# Fitting an antibody around a TrmB leucine

A leucine on a helix sits at the heart of this site, flanked by charged residues and close to a serine-rich stretch. It belongs to our target, a transcription regulator TrmB N-terminal domain-containing protein from Halalkalicoccus. All structures and outcomes here are computed predictions, untested by experiment.

Target sequence: MNSQQPIANQSEATVEPVPPSLDSSTSKLVYVYLSSSESATIDELHAALDVEKLTLYPILNTLMTANLVTQSEGRYSCQNHSICEMGS

Starting antibody Fv: VH: QVQLLESGGGLVQPGGSLRLSCAASGFTFDLNFTSWVRQAPGKGLEWVSGIYSINGNTYYADSVKGRFTISRDNSKNTLYLQMNSLRAEDTAVYYCARHDFSFDSDSYSYYWGQGTLVTVSS VL: QSVLTQPPSASGTPGQRVTISCSGSSSNIGSDYVSWYQQLPGTAPKLLIYKNNNRPSGVPDRFSGSKSGTSASLAISGLQSEDEADYYCSAEGDSEPQEVFGGGTKLTVL

Co-folded model of the target and the binder:
């Protein structure tokens, strides 16, 4: 069957562990892309970042739970109160 | 080393209920999307339901919404499918299928159990 | 319906190259990766191709995948008798994490 390389454990030594969906290179790419764009659908994020949609959904959900991203009619955008410029 | 083992299939009358289990063992990777996929006799594959490990979000095919409920028991490493209001067209082998993913690597793995047969017949 | 379309059957003789097509739409194949599964008689499906053209460990390099627009193709070169199986393509839909399968292709090795 499929062989699997273990994912290296990443930890912050002085703080509580950050969820992988927020502290990963992929989650940073998603956030940066949305910061520079007015908005994006999951299809546009998939095409632009070459990231599987199955992986994108939990990243986007975590960003929304953290009030960094909002969604309207299938489009995701930065939810900026002071850090990220919202284009919606 | 990794294994998915379905159980709980059997013969049930239309309108009845059944709960399927999928026990996971040997997995060290905790980010996954795990699904139930069914195959009616002599027919193709049909996705039924799925759940994310990280947040517990659930999703259902239209054909089973309101009748089936997917859930997990993390303490037992077990996935469940509660099937209510069963119909003849729900007759199928039900597979547990697990997609492990990573936010930082291009590794990919996708695992299937061997299935459990559900027969809905009067 | 938005079901992926495959030919119901295909055949070849040992050593030949066979291709199996998979047709979808902009809402599935056009906007997501394509996977292929092999199902031997009486067994569970097994992943054969992921992310359009990648093989998991243990899958021979005579299996290859491709995608163009809203269509995908599985190619099997050097056909062997053990390749006799059902083959399914799949993709995710564009609104929720759910998988859409093709109807399957029964490959007969003559």

Binder residues are marked HC (heavy chain) or LC (light chain), and unmarked residues are the target's. Numbering is sequential along each chain rather than by an antibody scheme.

The leucine is L54, initially surrounded by HC F33, HC Y52, HC H99 and LC E92. Each trial makes substitutions in the best design so far, called the template.

## The third loops

How's binding affected by HC S102D, which replaces a CDR-H3 serine that only grazes T55?

Result: Very negatively, in the prediction, and no reliable binding pose emerges. The added negative charge may be hard to accommodate, though the serine's faint contact explains little.

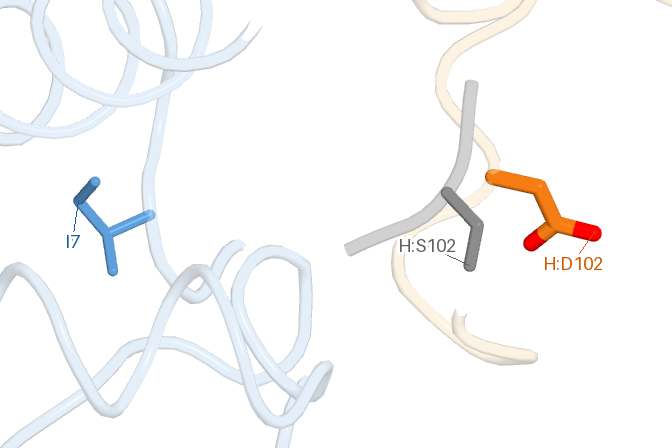
HC S102D is shown with target I7, with the old side chain gray, the new one orange and the target blue. The close-ups each come from a single predicted structure, whose polar contacts are dashed; only those that persist from model to model count as bonds in the text.

Does HC S102L + HC Y108G damage the interface, changing that serine along with a tyrosine resting against E52?

Result: Yes, predicted binding suffers badly. The variant has no dependable pose, perhaps because glycine removes the ring and loosens the loop, although the leucine could also be responsible.

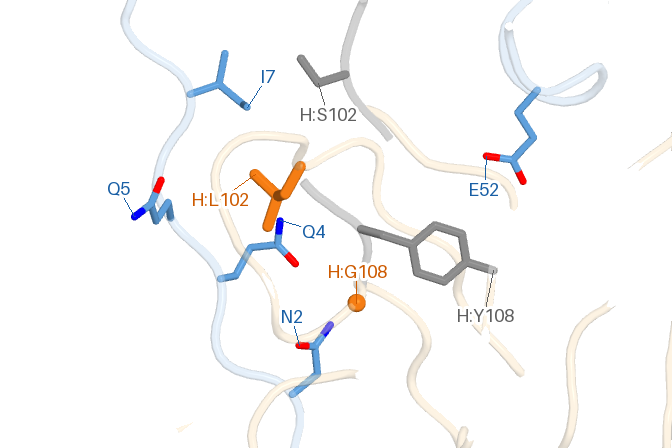
HC S102L + HC Y108G is overlaid on the template's pose, with target residues including Q5, I7 and E52.

How does LC P56Q + LC P97V compare with the template? The first proline has no lasting target contact, while the second, in CDR-L3, lies against Y57.

Result: It probably underperforms by a wide margin, and its placement is uncertain. Proline restricts the backbone, so either substitution might disturb a loop's shape.

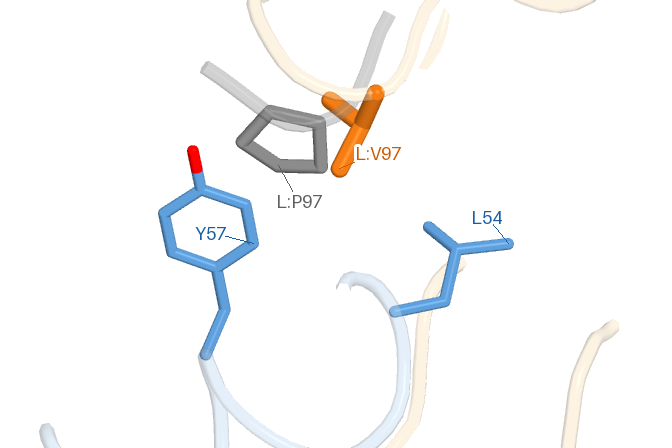
LC P97V is shown with target L54 and Y57.

## CDR-H3 and its neighbours

Is HC F103Y + LC Y33F a weaker or stronger partner? HC F103 nestles among P20, S21, S24, T55, P58 and I59, while LC Y33 touches H46 and E52 and hydrogen-bonds to D50.

Result: Neither, by prediction, so the template stays. HC Y103 leaves P20 and S21 but adds a backbone hydrogen bond with T26. LC F33, lacking the hydroxyl, keeps its packing and loses the D50 bonds. The effects may cancel.

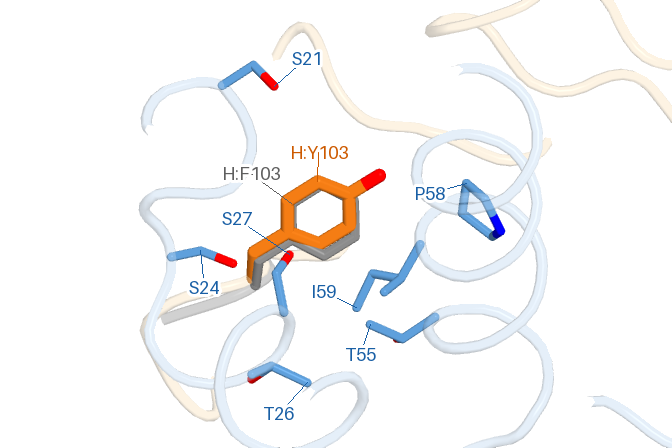
HC F103Y is shown with target residues including S24, T26, T55 and I59.

Does HC F103L + LC D32H cost us anything, replacing that same phenylalanine and an aspartate lying against K53?

Result: Yes, much of the predicted binding is lost, along with any clear pose. Leucine may cover the patch poorly, or K53 may suit histidine less than aspartate.

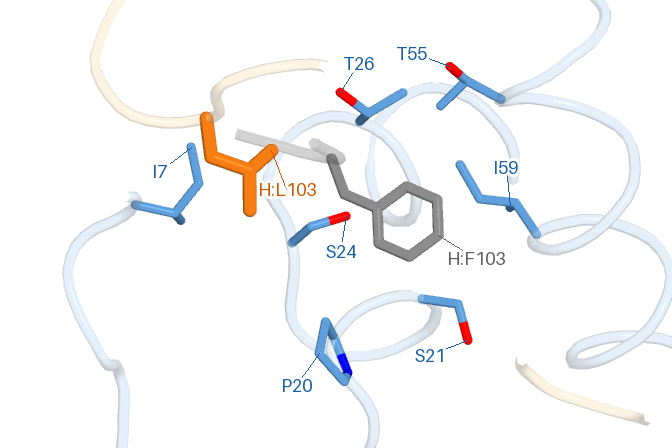
HC F103L is overlaid on the template's pose, with target residues including P20, S24, T55 and I59.

How's binding affected by HC Y52F + HC F103N? Besides the phenylalanine, this changes a CDR-H2 tyrosine that contacts L54, Y57 and P58 and hydrogen-bonds to the L54 backbone.

Result: It is predicted to fall sharply, with no settled pose. A bonding hydroxyl and a broad nonpolar contact disappear together, so neither can be singled out.

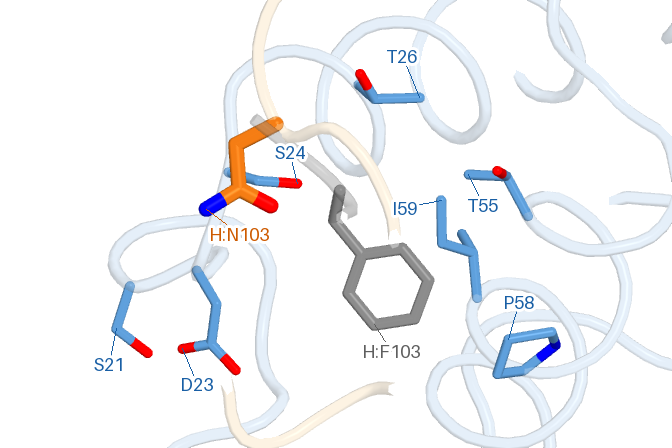
HC F103N is shown with target residues including S21, D23, S24 and T26.

Does HC I54A + HC S102M harm the interface? The isoleucine just brushes S21 and P58, as the serine does T55.

Result: Yes, binding is expected to suffer greatly, and no trustworthy pose remains. Such light contacts don't explain it, but every variant replacing HC S102 has fared badly, suggesting that the loop needs its serine.

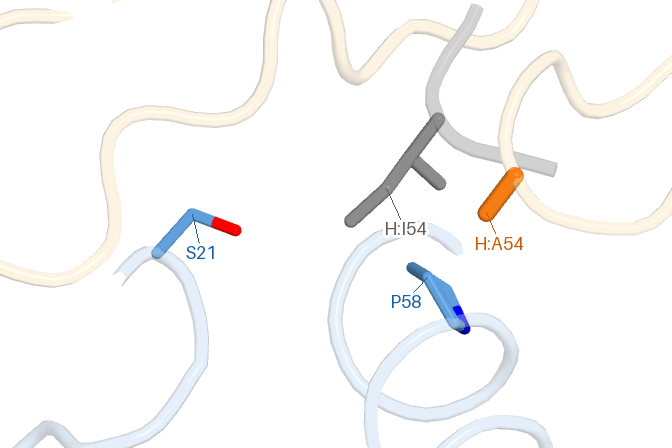
HC I54A is shown with target S21 and P58.

How does HC F101L measure up to the template, whose CDR-H3 phenylalanine leans on T55 and P58?

Result: It probably outperforms the template, and replaces it. HC L101 meets L54 instead, while HC H99 gains contact with E52 and HC F103 leaves P58. The smaller, branched side chain may fit better into the cluster around the target's leucine.

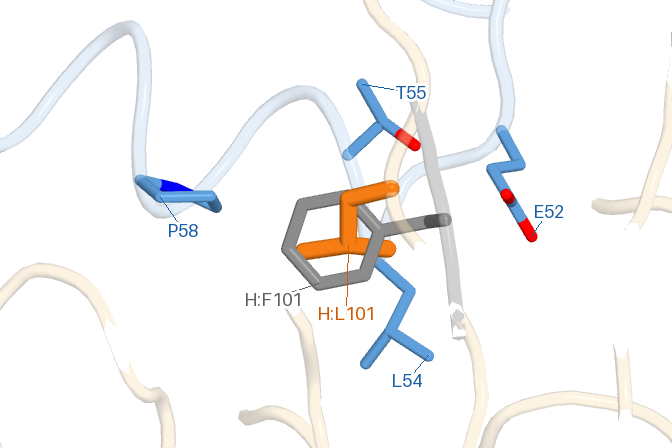
HC F101L is shown with target E52, L54, T55 and P58.

## The charged flank and the serine-rich stretch

Is HC I54H + LC D32E a weaker or stronger partner? The isoleucine skims S21 and P58, and the aspartate now both touches K53 and bonds to its backbone.

Result: Much weaker, the prediction says. Yet HC H54 sits against P58 and LC E32 forms a salt bridge with K53. These attractive-looking contacts don't account for the loss.

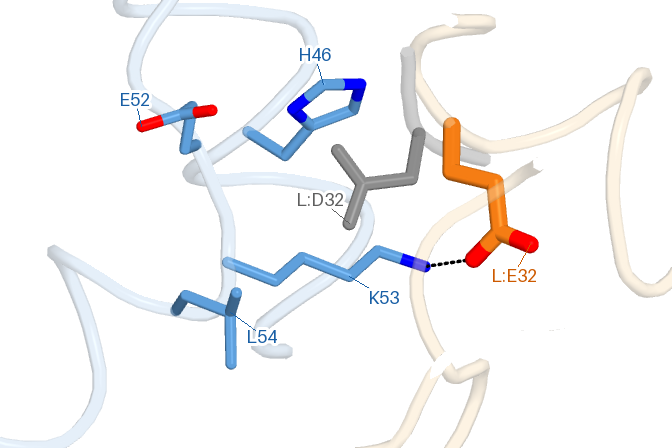
LC D32E is shown with target H46, E52, K53 and L54.

Is there a cost to HC L31I + HC F103N? The CDR-H1 leucine has no persistent contact, while the phenylalanine covers S24, T55 and I59 and bonds to T26 through its backbone.

Result: No, predicted binding improves, and both substitutions enter the template. HC I31 reaches P19 and L22, and HC F29 meets S21. HC N103 hydrogen-bonds to D23 and, backbone to backbone, to S21. This shifted grip may more than repay the lost ring.

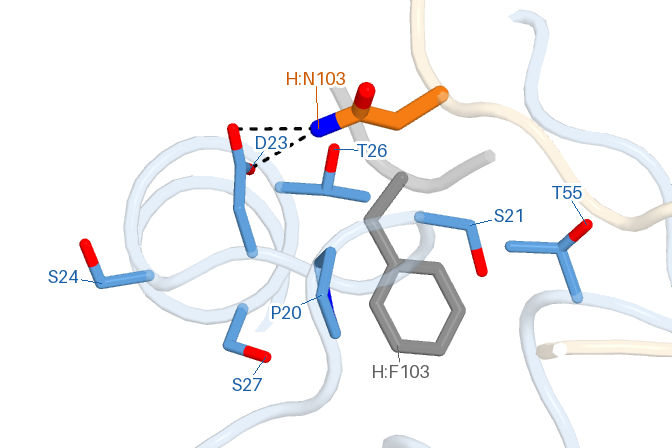
HC F103N is shown with target residues including P20, S21, D23 and T26.

How's binding affected by HC N55G + LC S31R? The asparagine hardly reaches P58 and N61, whereas the CDR-L1 serine hydrogen-bonds to D43 and K53.

Result: Modelled binding drops steeply. LC R31 makes a salt bridge with D43 but brings positive charge close to K53, and HC Y52 loses its hold on L54. Repulsion, or a more flexible CDR-H2, could be responsible.

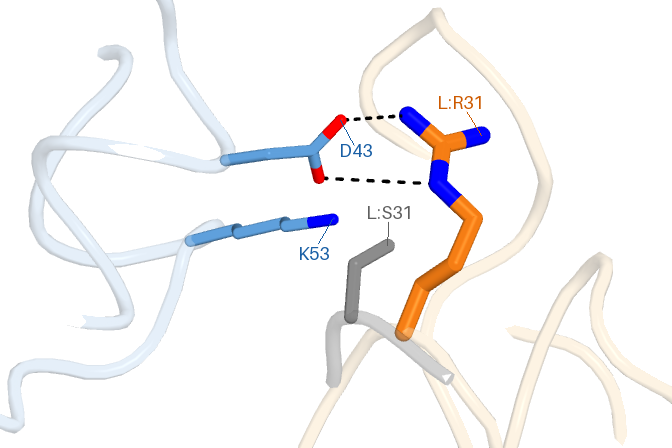
LC S31R is shown with target D43 and K53.

## Around the central leucine

Does HC F33G + LC G93R damage the interface? The phenylalanine presses on L54, and the glycine lightly touches K53 and Y57.

Result: Yes, severely, according to the prediction, which offers no convincing pose. Removing the ring may uncover L54, and arginine may be too bulky or too positive beside K53.

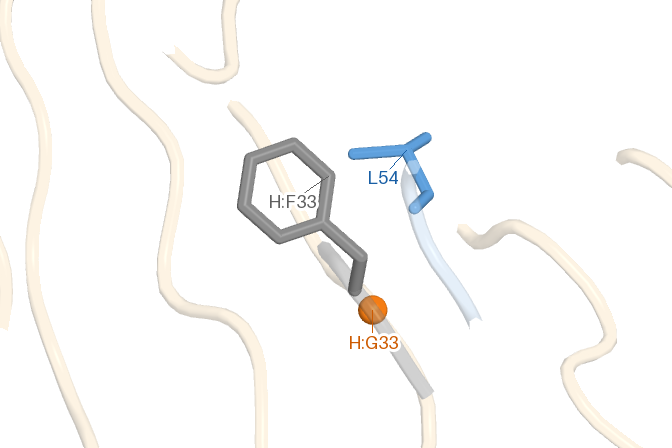
HC F33G is overlaid on the template's pose, with target L54.

How does HC L101F compare with the template, exchanging the leucine against L54 for the original phenylalanine?

Result: It probably falls far short, with no reliable pose. Leucine again looks the better fit. The earlier HC Y52F + HC F103N variant also combined HC F101 with HC N103, so that pairing may be especially poor.

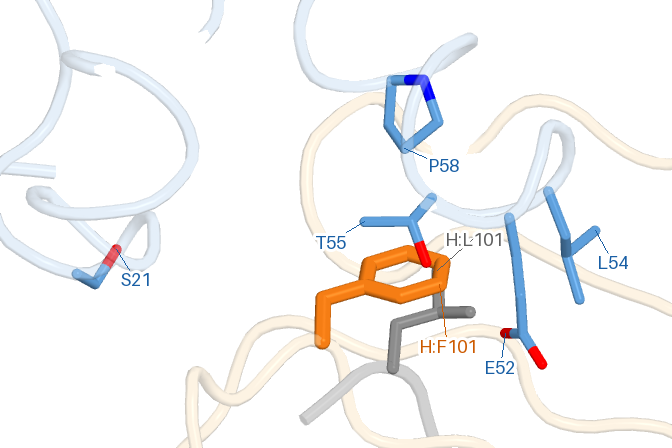
HC L101F is shown with target residues including E52, L54, T55 and P58.

Is HC L101F + HC Y108S a weaker or stronger partner, replacing the same leucine and a tyrosine that now only grazes E52?

Result: Far weaker, as computed, and again without a clear pose. Shrinking the tyrosine does not rescue the phenylalanine, and its own effect stays hidden.

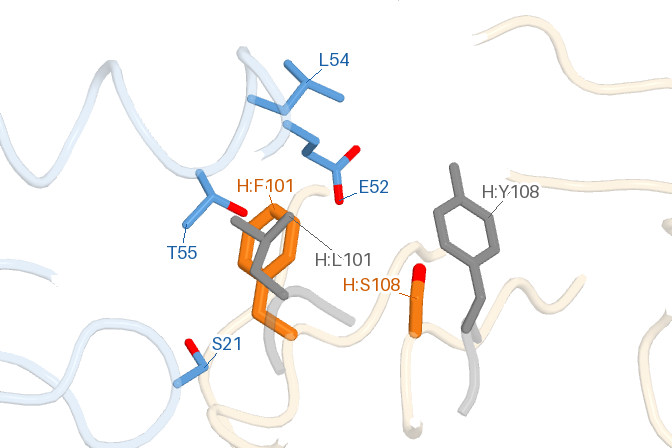
HC L101F + HC Y108S is overlaid on the template's pose, with target S21, E52, L54 and T55.

## The first loops and the middle of CDR-H3

Does HC F29S + HC N103Y cost us anything? Both old residues touch S21, and the asparagine hydrogen-bonds to S21 and D23.

Result: No, predicted binding holds about level, and the template stays. HC Y103 covers S24, T55, P58 and I59, its backbone bonding to S25 and T26. Meanwhile HC S29 makes no lasting contact and HC I31 leaves P19 and L22, apparently an even trade.

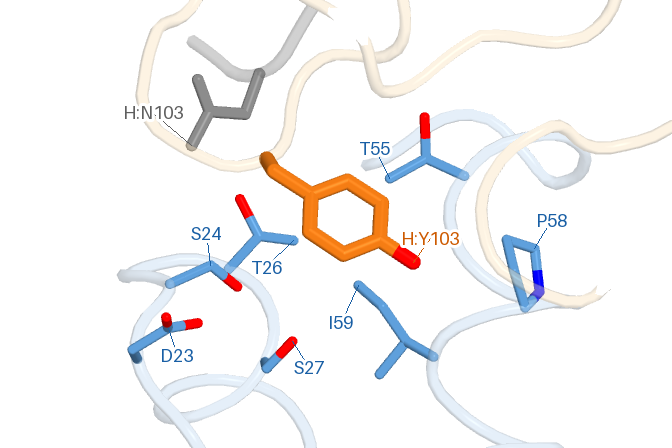
HC N103Y is shown with target residues including S24, T26, P58 and I59.

How's binding affected by HC N103Y + LC D32S, which changes the same asparagine and the aspartate resting on K53?

Result: Positively, in the prediction, making this the template. HC Y103 spans P20, S21, S24, T55 and I59, with backbone bonds to T26, and HC D104 bonds to S25. LC S32 merely brushes H46 and K53, while LC E92 gains contact with K53. Since the previous trial also had the tyrosine, the difference may lie in the smaller LC S32 or in keeping HC F29.

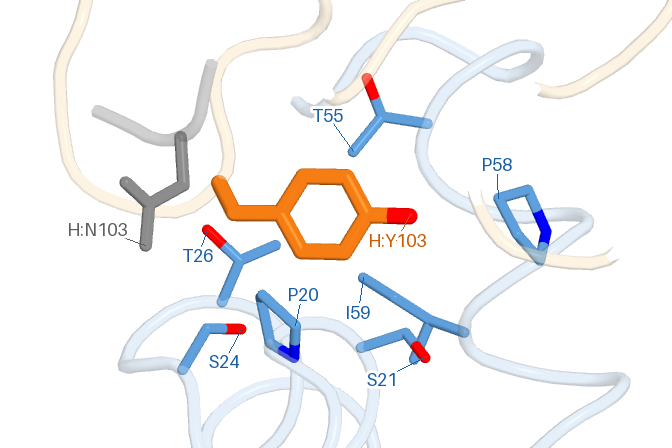
HC N103Y is shown with target residues including P20, S21, T26 and T55.

How does HC F33Y + LC S32N fare against the template, where the phenylalanine contacts L54 and the serine skims H46 and K53?

Result: It probably does far worse and is dropped. HC Y33 still meets L54 and LC N32 hydrogen-bonds to K53, but HC H99 stops packing against E52 and HC D104 loses a bond to S25. Either larger side chain might nudge the interface out of alignment.

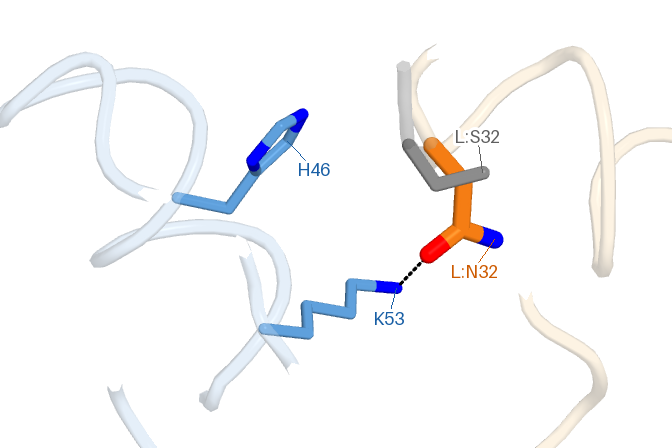
LC S32N is shown with target H46 and K53.

## What this target wants

The best design carries HC L31I + HC F101L + HC F103Y + LC D32S. It is predicted to be far better than the start, with a confidently modelled interface.

Final sequence: VH: QVQLLESGGGLVQPGGSLRLSCAASGFTFDINFTSWVRQAPGKGLEWVSGIYSINGNTYYADSVKGRFTISRDNSKNTLYLQMNSLRAEDTAVYYCARHDLSYDSDSYSYYWGQGTLVTVSS VL: QSVLTQPPSASGTPGQRVTISCSGSSSNIGSSYVSWYQQLPGTAPKLLIYKNNNRPSGVPDRFSGSKSGTSASLAISGLQSEDEADYYCSAEGDSEPQEVFGGGTKLTVL

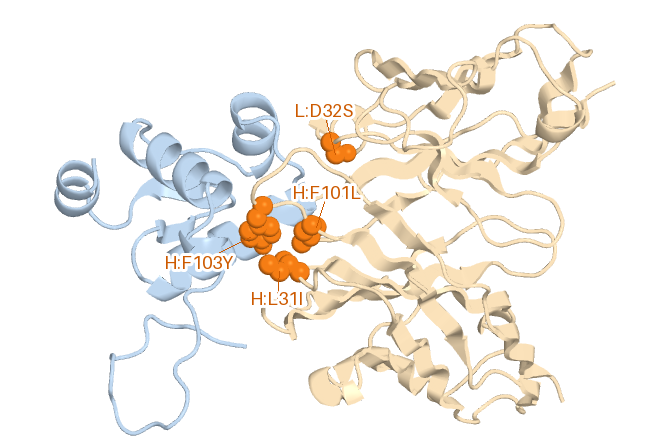
The final complex is shown with the target pale blue, the binder pale orange and the side chains that differ from the start as orange spheres.

The predictions favor a snug nonpolar surround for L54, built from HC F33, HC Y52 and HC L101. Leucine over phenylalanine at HC 101 is the best-supported preference, having been isolated in both directions.

At the serine-rich stretch, they favor tyrosine at HC 103, reaching across to T55 and I59, with HC D104 bonding to S25 and nonpolar HC I31 against P20. Asparagine also serves at HC 103 when accompanied by HC I31 and HC L101.

On the charged flank, they favor small polar serines at LC 31 and LC 32, with an aromatic ring at LC 33 over H46, D50 and E52. LC P97 is best kept against Y57. These preferences come from paired substitutions and are less certain.

The predictions argue against replacing HC S102, stripping the rings from HC F33 or HC Y108, or adding long charged side chains beside K53, where a new salt bridge does not guarantee a better design.